# Mutating a minibinder against a Saprolegniaceae glutaredoxin domain-containing protein

Target sequence: MKKCIVLVSNQSFSAENKSNTSSLNALLDAKKIKRVEVDGSAEDMVDRRNTLFGISGVRGSYPQVFLVDEGETTPRFIGLFDAIQHMNEMNDLPTDIIEQNNILTFDAVFAGTSPRLDPP

Starting binder: SDDEFRRLERIMRILIRIPRYFKNQLAREKRRSGSSGSLEEVLAEAMRLFRQIADYLERKIRERRRRRRQQ

A model of the two together, with the target as the first chain:
């Protein structure tokens, strides 16, 4: 199963970062996606944060979403909240349009990610 | 049904977002390759997607109008 990692900053003063983090969490909860949060503002997470920044090429913008594919140890960067929201919106298109245009959808990208085990 | 109508509304809103979607694709390809691909190709892909969605919505509108007349 894929593992979902979300880089957040709990001590960020950015209203945009806080709003996007809240919206991302609501979306992932609705999709029943289990994830591990890495708090980039925590002093004991500095090395992990810097590694994730190196992978994404993005610093100071939160949240950042990563997936670790089954059998892999290195996360790959999926996107910021805007990218995740766009992928989710694309799920509504007819399947043939998605396939003909090679559209990335949330359901395709997050397929096989560890689900939440709790019932809704 | 209300669910079908809401889905069609969400699809229609994708049309408004198509320019942003392809702008983001251009930026991603530029970062990956160090240069953008052909602008003409990206625009053609955008127009193809737009037309396909518009055609789908027109078919659904005609289907709903026919069902209403037969009720």
């Amino acid at each position: 199963m894929k593992k979902c990692i979300v880089l957040v900053s709990n001590q960020s003063f950015s209203a945009e970062n806080k709003s996007n983090t809240s919206s991302l969490n609501a979306l992932l909860d609705a999709k029943k996606i289990k994830r591990v949060e890495v708090d980039g503002s925590a002093e004991d997470m500095v090395d992990r944060r810097n590694t994730l920044f190196g992978i994404s090429g993005v610093r100071g913008s939160y949240p950042q979403v990563f997936l670790v594919d089954e059998g892999e140890t290195t996360p790959r960067f999926i996107g910021l909240f805007d990218a995740i929201q766009h992928m989710n919106e694309m799920n509504d298109l007819p399947t043939d349009i998605i396939e003909q245009n090679n559209i990335l959808t949330f359901d395709a990208v997050f397929a096989g990610t560890s689900p939440r085990l709790d019932p809704p | 049904s209300d669910d079908e109508f809401r889905r069609l509304e969400r699809i229609m809103r994708i049309l408004i977002r198509i320019p942003r979607y392809f702008k983001n694709q251009l930026a991603r390809e530029k970062r990956r390759s160090g240069s953008s691909g052909s602008l003409e190709e990206v625009l053609a892909e955008a127009m193809r997607l737009f037309r396909q969605i518009a055609d789908y919505l027109e078919r659904k509108i005609r289907e709903r109008r026919r069902r209403r007349r037969q009720q």

All structures were computed, and every statement about better or worse binding reflects a prediction for the interface rather than a measurement.

## R to K at positions 7 and 10, E to N at position 45

This variant ranked worse than the starting baseline and was dropped. Binder R7 had hydrogen-bonded to the backbone of target D92, R10 had packed and formed a salt bridge with D92, and E45 had no stable contact. The variant could not be placed reliably, suggesting that positive charge alone may not replace arginine's broad guanidinium group.

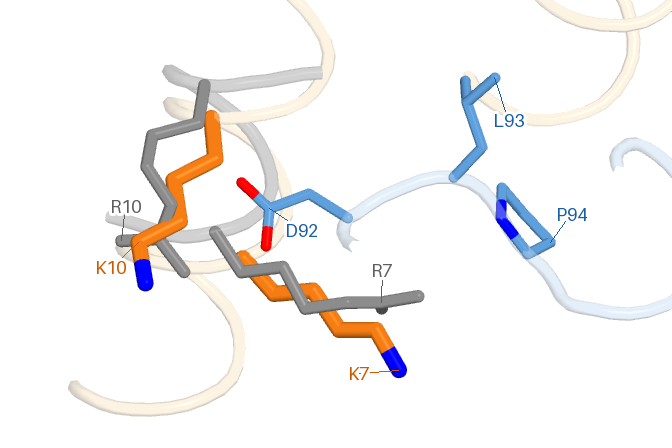
R to K at binder positions 7 and 10 near target D92, L93 and P94, with old side chains gray, new ones orange and target residues blue. In every panel, a dashed line is a polar contact in that particular model; only those that persist from model to model count as bonds in the text.

## F to Y at position 22, R to K at position 48

Predicted affinity increased, making this variant the baseline. Neither original residue had held a steady contact, nor did Y22, while K48 only grazed target Q100 and N101. Binder Y21 newly packed against target H86, so the benefit may have been indirect.

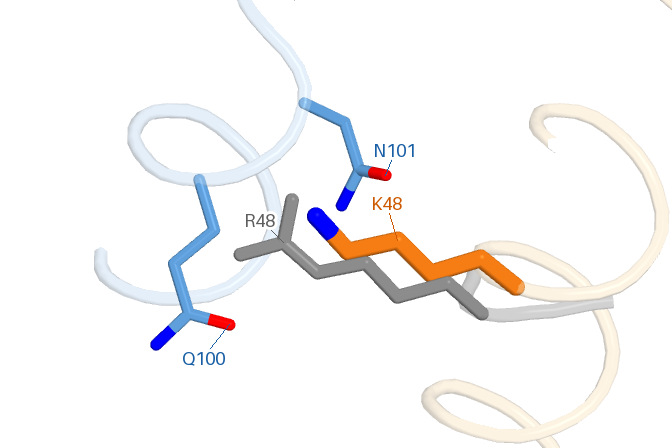
R to K at position 48, beside target Q100 and N101.

## R to W at position 10, R to V at 17, K to L at 48, Y to R at 56

These mutations brought a large predicted loss and were discarded. They removed the binder's salt bridges from R10 to target D92 and from R17 to target E89, along with the Y56 ring that lay against target P94. No dependable pose remained to separate their effects.

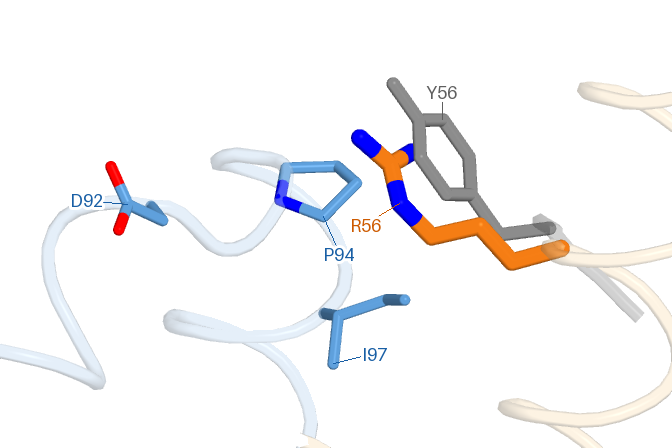
Y to R at position 56, overlaid on the earlier pose, with target D92, P94 and I97.

## R to K at position 28

The mutation was predicted to be neutral, and the baseline kept R28. Neither side chain made lasting contact with the target, consistent with the unchanged ranking.

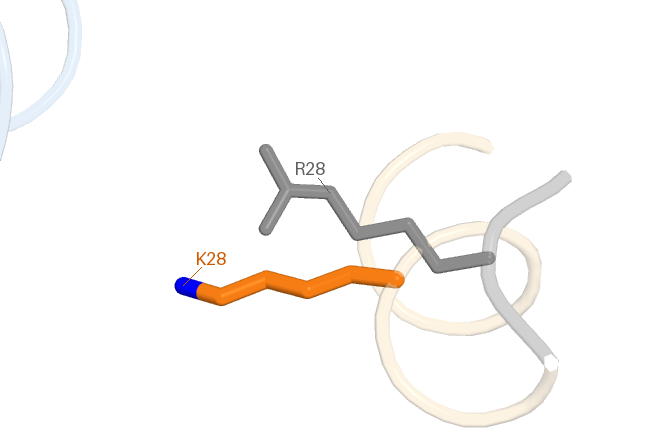
R to K at position 28, with no target residue near enough to draw.

## R to A at position 7, R to M at 10, R to E at 17, L to I at 49

The variant ranked far worse and was set aside, with its placement uncertain. It lost the arginines that had engaged target D92 and E89, and binder E17 may have repelled E89. It also reshaped binder L49, which had packed against target N101 and I103.

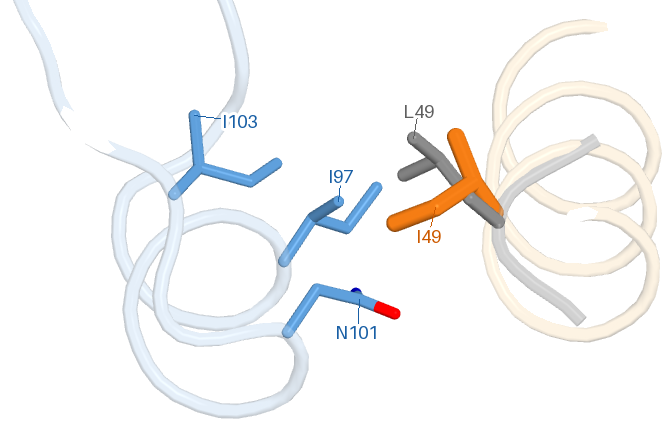
L to I at position 49, overlaid on the earlier pose, with target I97, N101 and I103.

## R to Q at position 10, Y to R at position 21

Predicted affinity decreased sharply, so the baseline stood. Glutamine could not reproduce the salt bridge from binder R10 to target D92, and arginine lacked the ring that Y21 had rested on target H86. Either could explain why no convincing pose emerged.

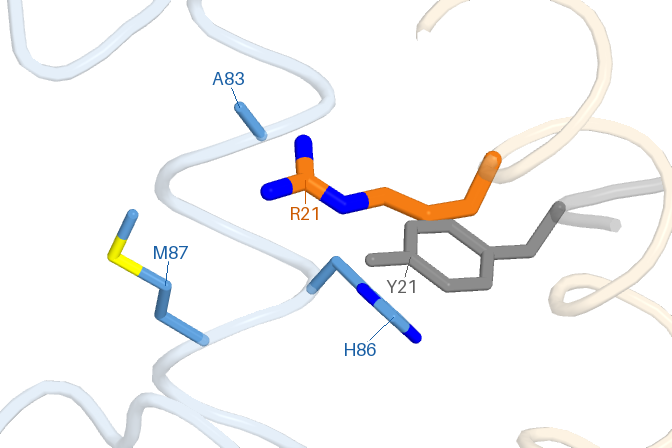
Y to R at position 21, near target A83, H86 and M87.

## R to Y at position 7, G to E at 37, I to V at 53, R to E at 68

Together these gave a predicted gain and were carried forward. Binder Y7 preserved the hydrogen bond to the target D92 backbone, so that bond did not require a positive charge. V53 still packed on target L93, and positions 37 and 68 stayed outside the interface.

Elsewhere, binder I11 gained packing on target L93, Y21 packed on target D82, and Q25 hydrogen-bonded to D82. Packing was lost from binder R10 and I11 to target D92, and from I14 to target M90. No single mutation could be credited.

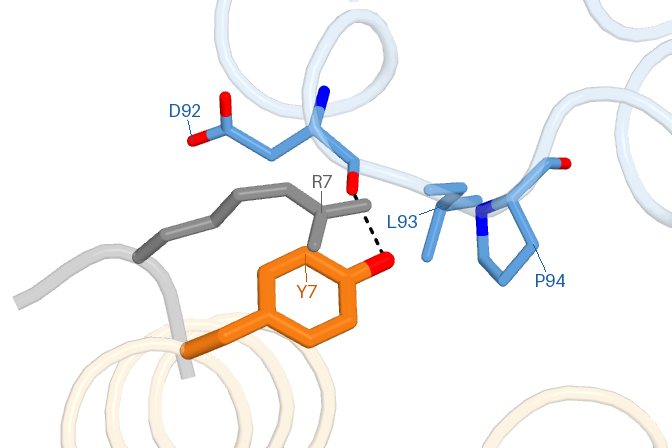
R to Y at position 7, with target D92, L93 and P94.

## R to N at position 17, Y to S at position 22

The pair was predicted to be deleterious and was not kept. Binder N17 reduced the salt bridge with target E89 to a hydrogen bond, and S22 lost a faint contact with target H86. The pose shifted: binder Y7, R10 and I11 gained packing on target D92, while Y21 left target D82 and A83 and Q25 lost its bond to D82. The new packing apparently did not compensate.

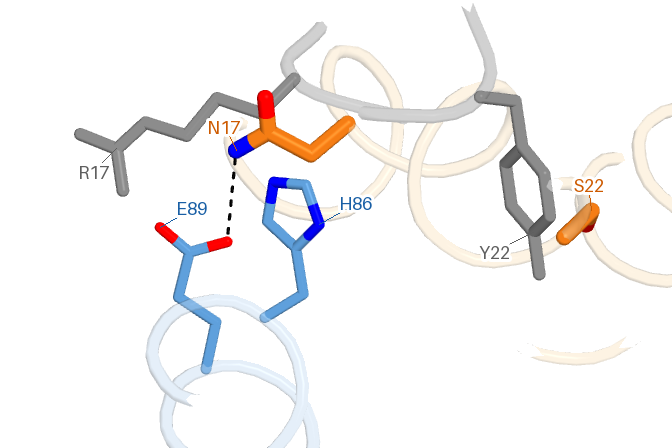
R to N at position 17 and Y to S at position 22, with target H86 and E89.

## L to F at position 49

This single mutation caused a large predicted loss, and leucine stayed. Binder L49 had packed against target M90 in the baseline, whereas the F49 variant had no trustworthy pose. Both residues are hydrophobic, so the bulkier, rigid ring probably fitted poorly.

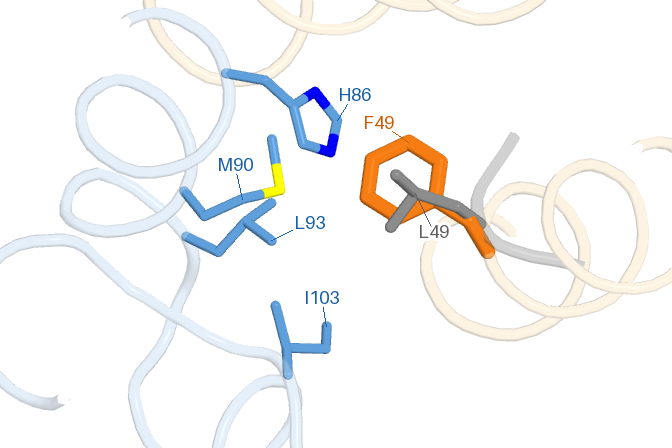
L to F at position 49, among target H86, M90, L93 and I103.

## Q to D at position 52

With aspartate here, predicted affinity increased and the baseline advanced. Binder Q52 had packed against target N101, while D52 hydrogen-bonded to it. Binder L49 also gained packing and a backbone hydrogen bond with N101. A short carboxylate is a good acceptor for an asparagine amide, and it may have seated the second helix more closely.

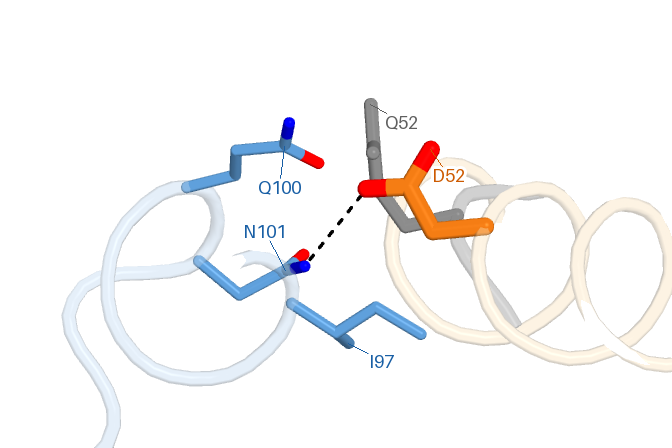
Q to D at position 52, with target I97, Q100 and N101.

## I to L at position 11, L to N at 15, E to R at 41

This variant ranked better and became the baseline. Binder I11 had packed on target D92 and L93, whereas L11 lay against L93 and P94, a more uniformly nonpolar surface. Positions 15 and 41 had no steady contacts before or after. Binder I18, L49 and V53 gained packing on target M90, I103 and I97 respectively, while I14 left L93. Better hydrophobic packing plausibly helped, though no mutation was tested alone.

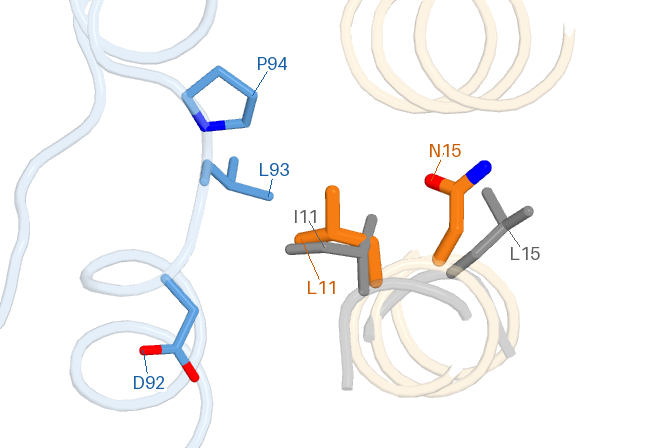
I to L at position 11 and L to N at position 15, with target D92, L93 and P94.

## R to N at position 10, I to H at 14, K to T at 48

The combination was predicted to be strongly deleterious and was rejected. It removed the salt bridge from binder R10 to target D92 and put a polar ring where I14 had packed on target E89 and D92. Binder K48 had made only marginal contact. The variant's pose was too uncertain to assign the damage.

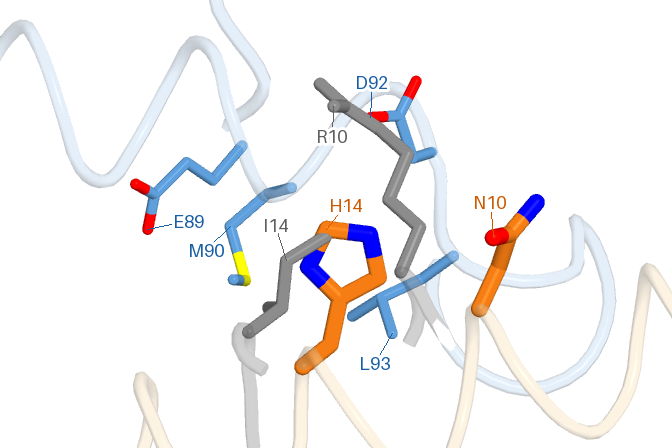
I to H at position 14 and R to N at position 10, with target E89, M90, D92 and L93.

## I to V at position 14

Valine ranked worse, so isoleucine was retained. Binder V14 still packed against target E89 but no longer against D92. Isoleucine's extra carbon apparently supplied the reach to span both.

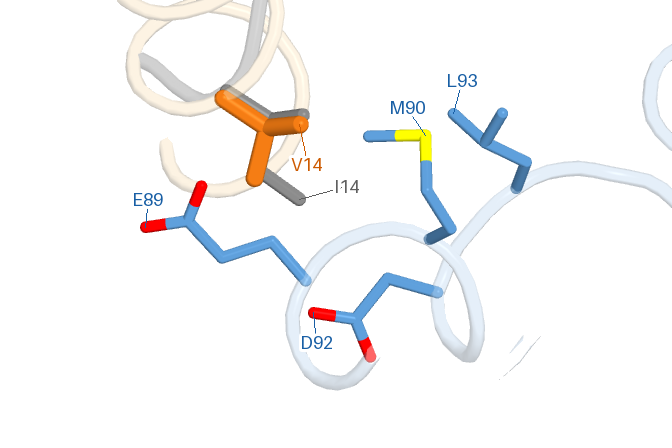
I to V at position 14, with target E89, M90, D92 and L93.

## Y to T at position 21, Y to W at position 22

Predicted affinity decreased greatly, leaving the baseline unchanged. Binder Y21 had covered target D82, A83 and H86, but the smaller T21 reached only H86, and W22 lost the light touch of Y22 on H86. Binder I18 and V53 also lost their packing on target M90 and L93, respectively. Losing the broad ring at position 21 was a plausible cause, though not an isolated one.

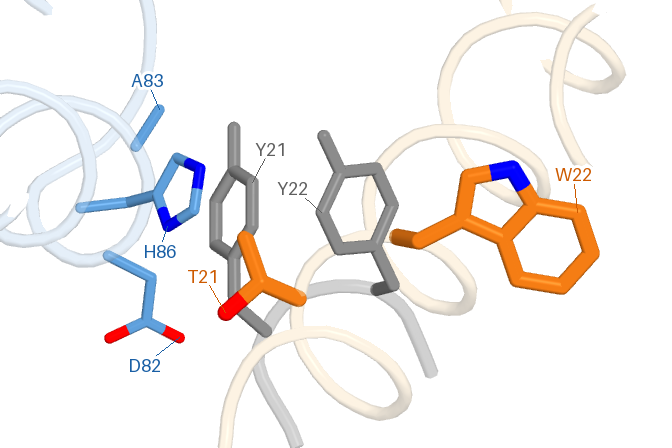
Y to T at position 21 and Y to W at position 22, with target D82, A83 and H86.

## I to L at position 18

The result was a large predicted loss, and I18 was kept. Binder I18 had packed on target M90, while L18 merely brushed M90 and H86. Binder L11 gained target D92, but Y21 lost A83 and V53 lost L93. Since the two side chains are isomers, branching seemed to matter more than size.

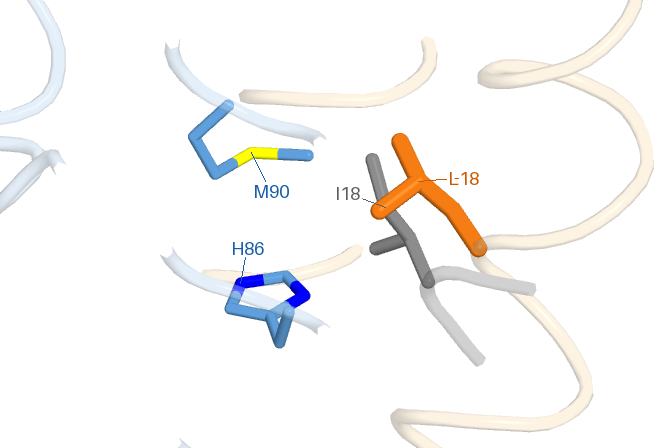
I to L at position 18, with target H86 and M90.

## R to A at position 10, R to Q at 28, L to M at 49, Y to N at 56

This variant ranked far worse and was not adopted. It gave up the salt bridges from binder R10 to target D92 and from R28 to target D82, a contact absent when position 28 was first mutated. It also replaced L49, which had packed on target N101 and I103, and Y56, which had covered P94 and I97. No reliable pose was found, and the causes remained entangled.

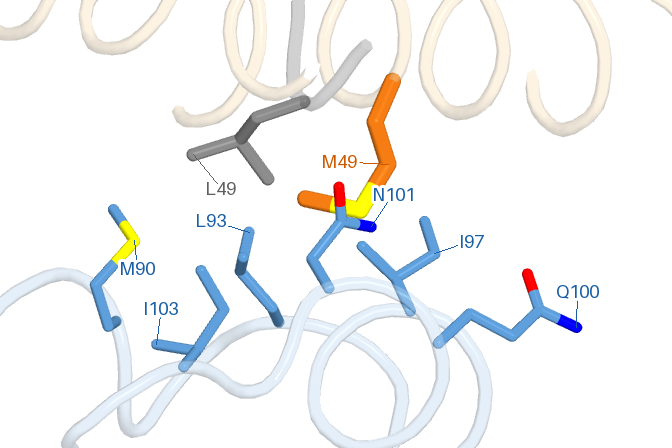
L to M at position 49, overlaid on the earlier pose, with target M90, L93, I97, Q100, N101 and I103.

## The final design

The best design was the baseline established by the mutations at positions 11, 15 and 41. It ranked far better than the start and had a confidently predicted interface.

Final binder: SDDEFRYLERLMRINIRIPRYYKNQLAREKRRSGSSESLERVLAEAMKLFRDVADYLERKIRERRRRERQQ

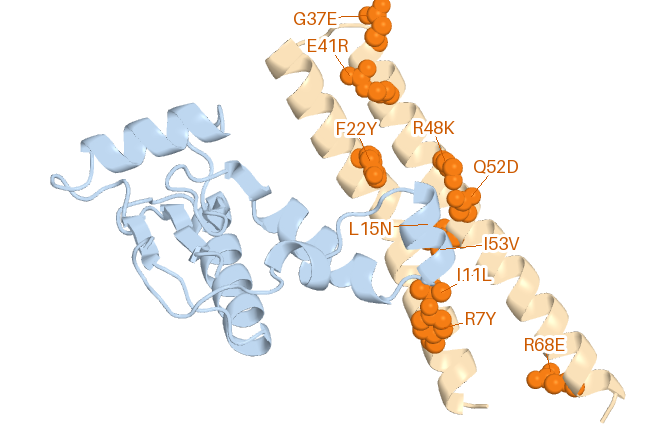
The final complex, with the target pale blue, the binder pale orange and side chains differing from the start as orange spheres.

## What the predictions favored

On the binder's first helix, the predictions favored arginines facing the target's acids: R10 at D92, R17 at E89 and, less well tested, R28 at D82. Every variant lacking R10 lost a reliable pose, although each carried other mutations. Position 7 accepted tyrosine as a hydrogen-bond partner for the target D92 backbone, and the broad ring of binder Y21 suited target D82, A83 and H86.

Nonpolar contacts appeared sensitive to shape. Single mutations supported isoleucine at binder position 14 against target E89 and D92, isoleucine at 18 against M90, and leucine at 49 by N101 and I103. Binder L11, V53 and Y56 covered the patch formed by target L93, P94 and I97, and a short acceptor, D52, was preferred opposite target N101.

The predictions argued against removing the arginines at binder positions 10 and 17 or the ring at 21, and against shortening position 14, altering the branching at 18 or placing a bulky ring at 49.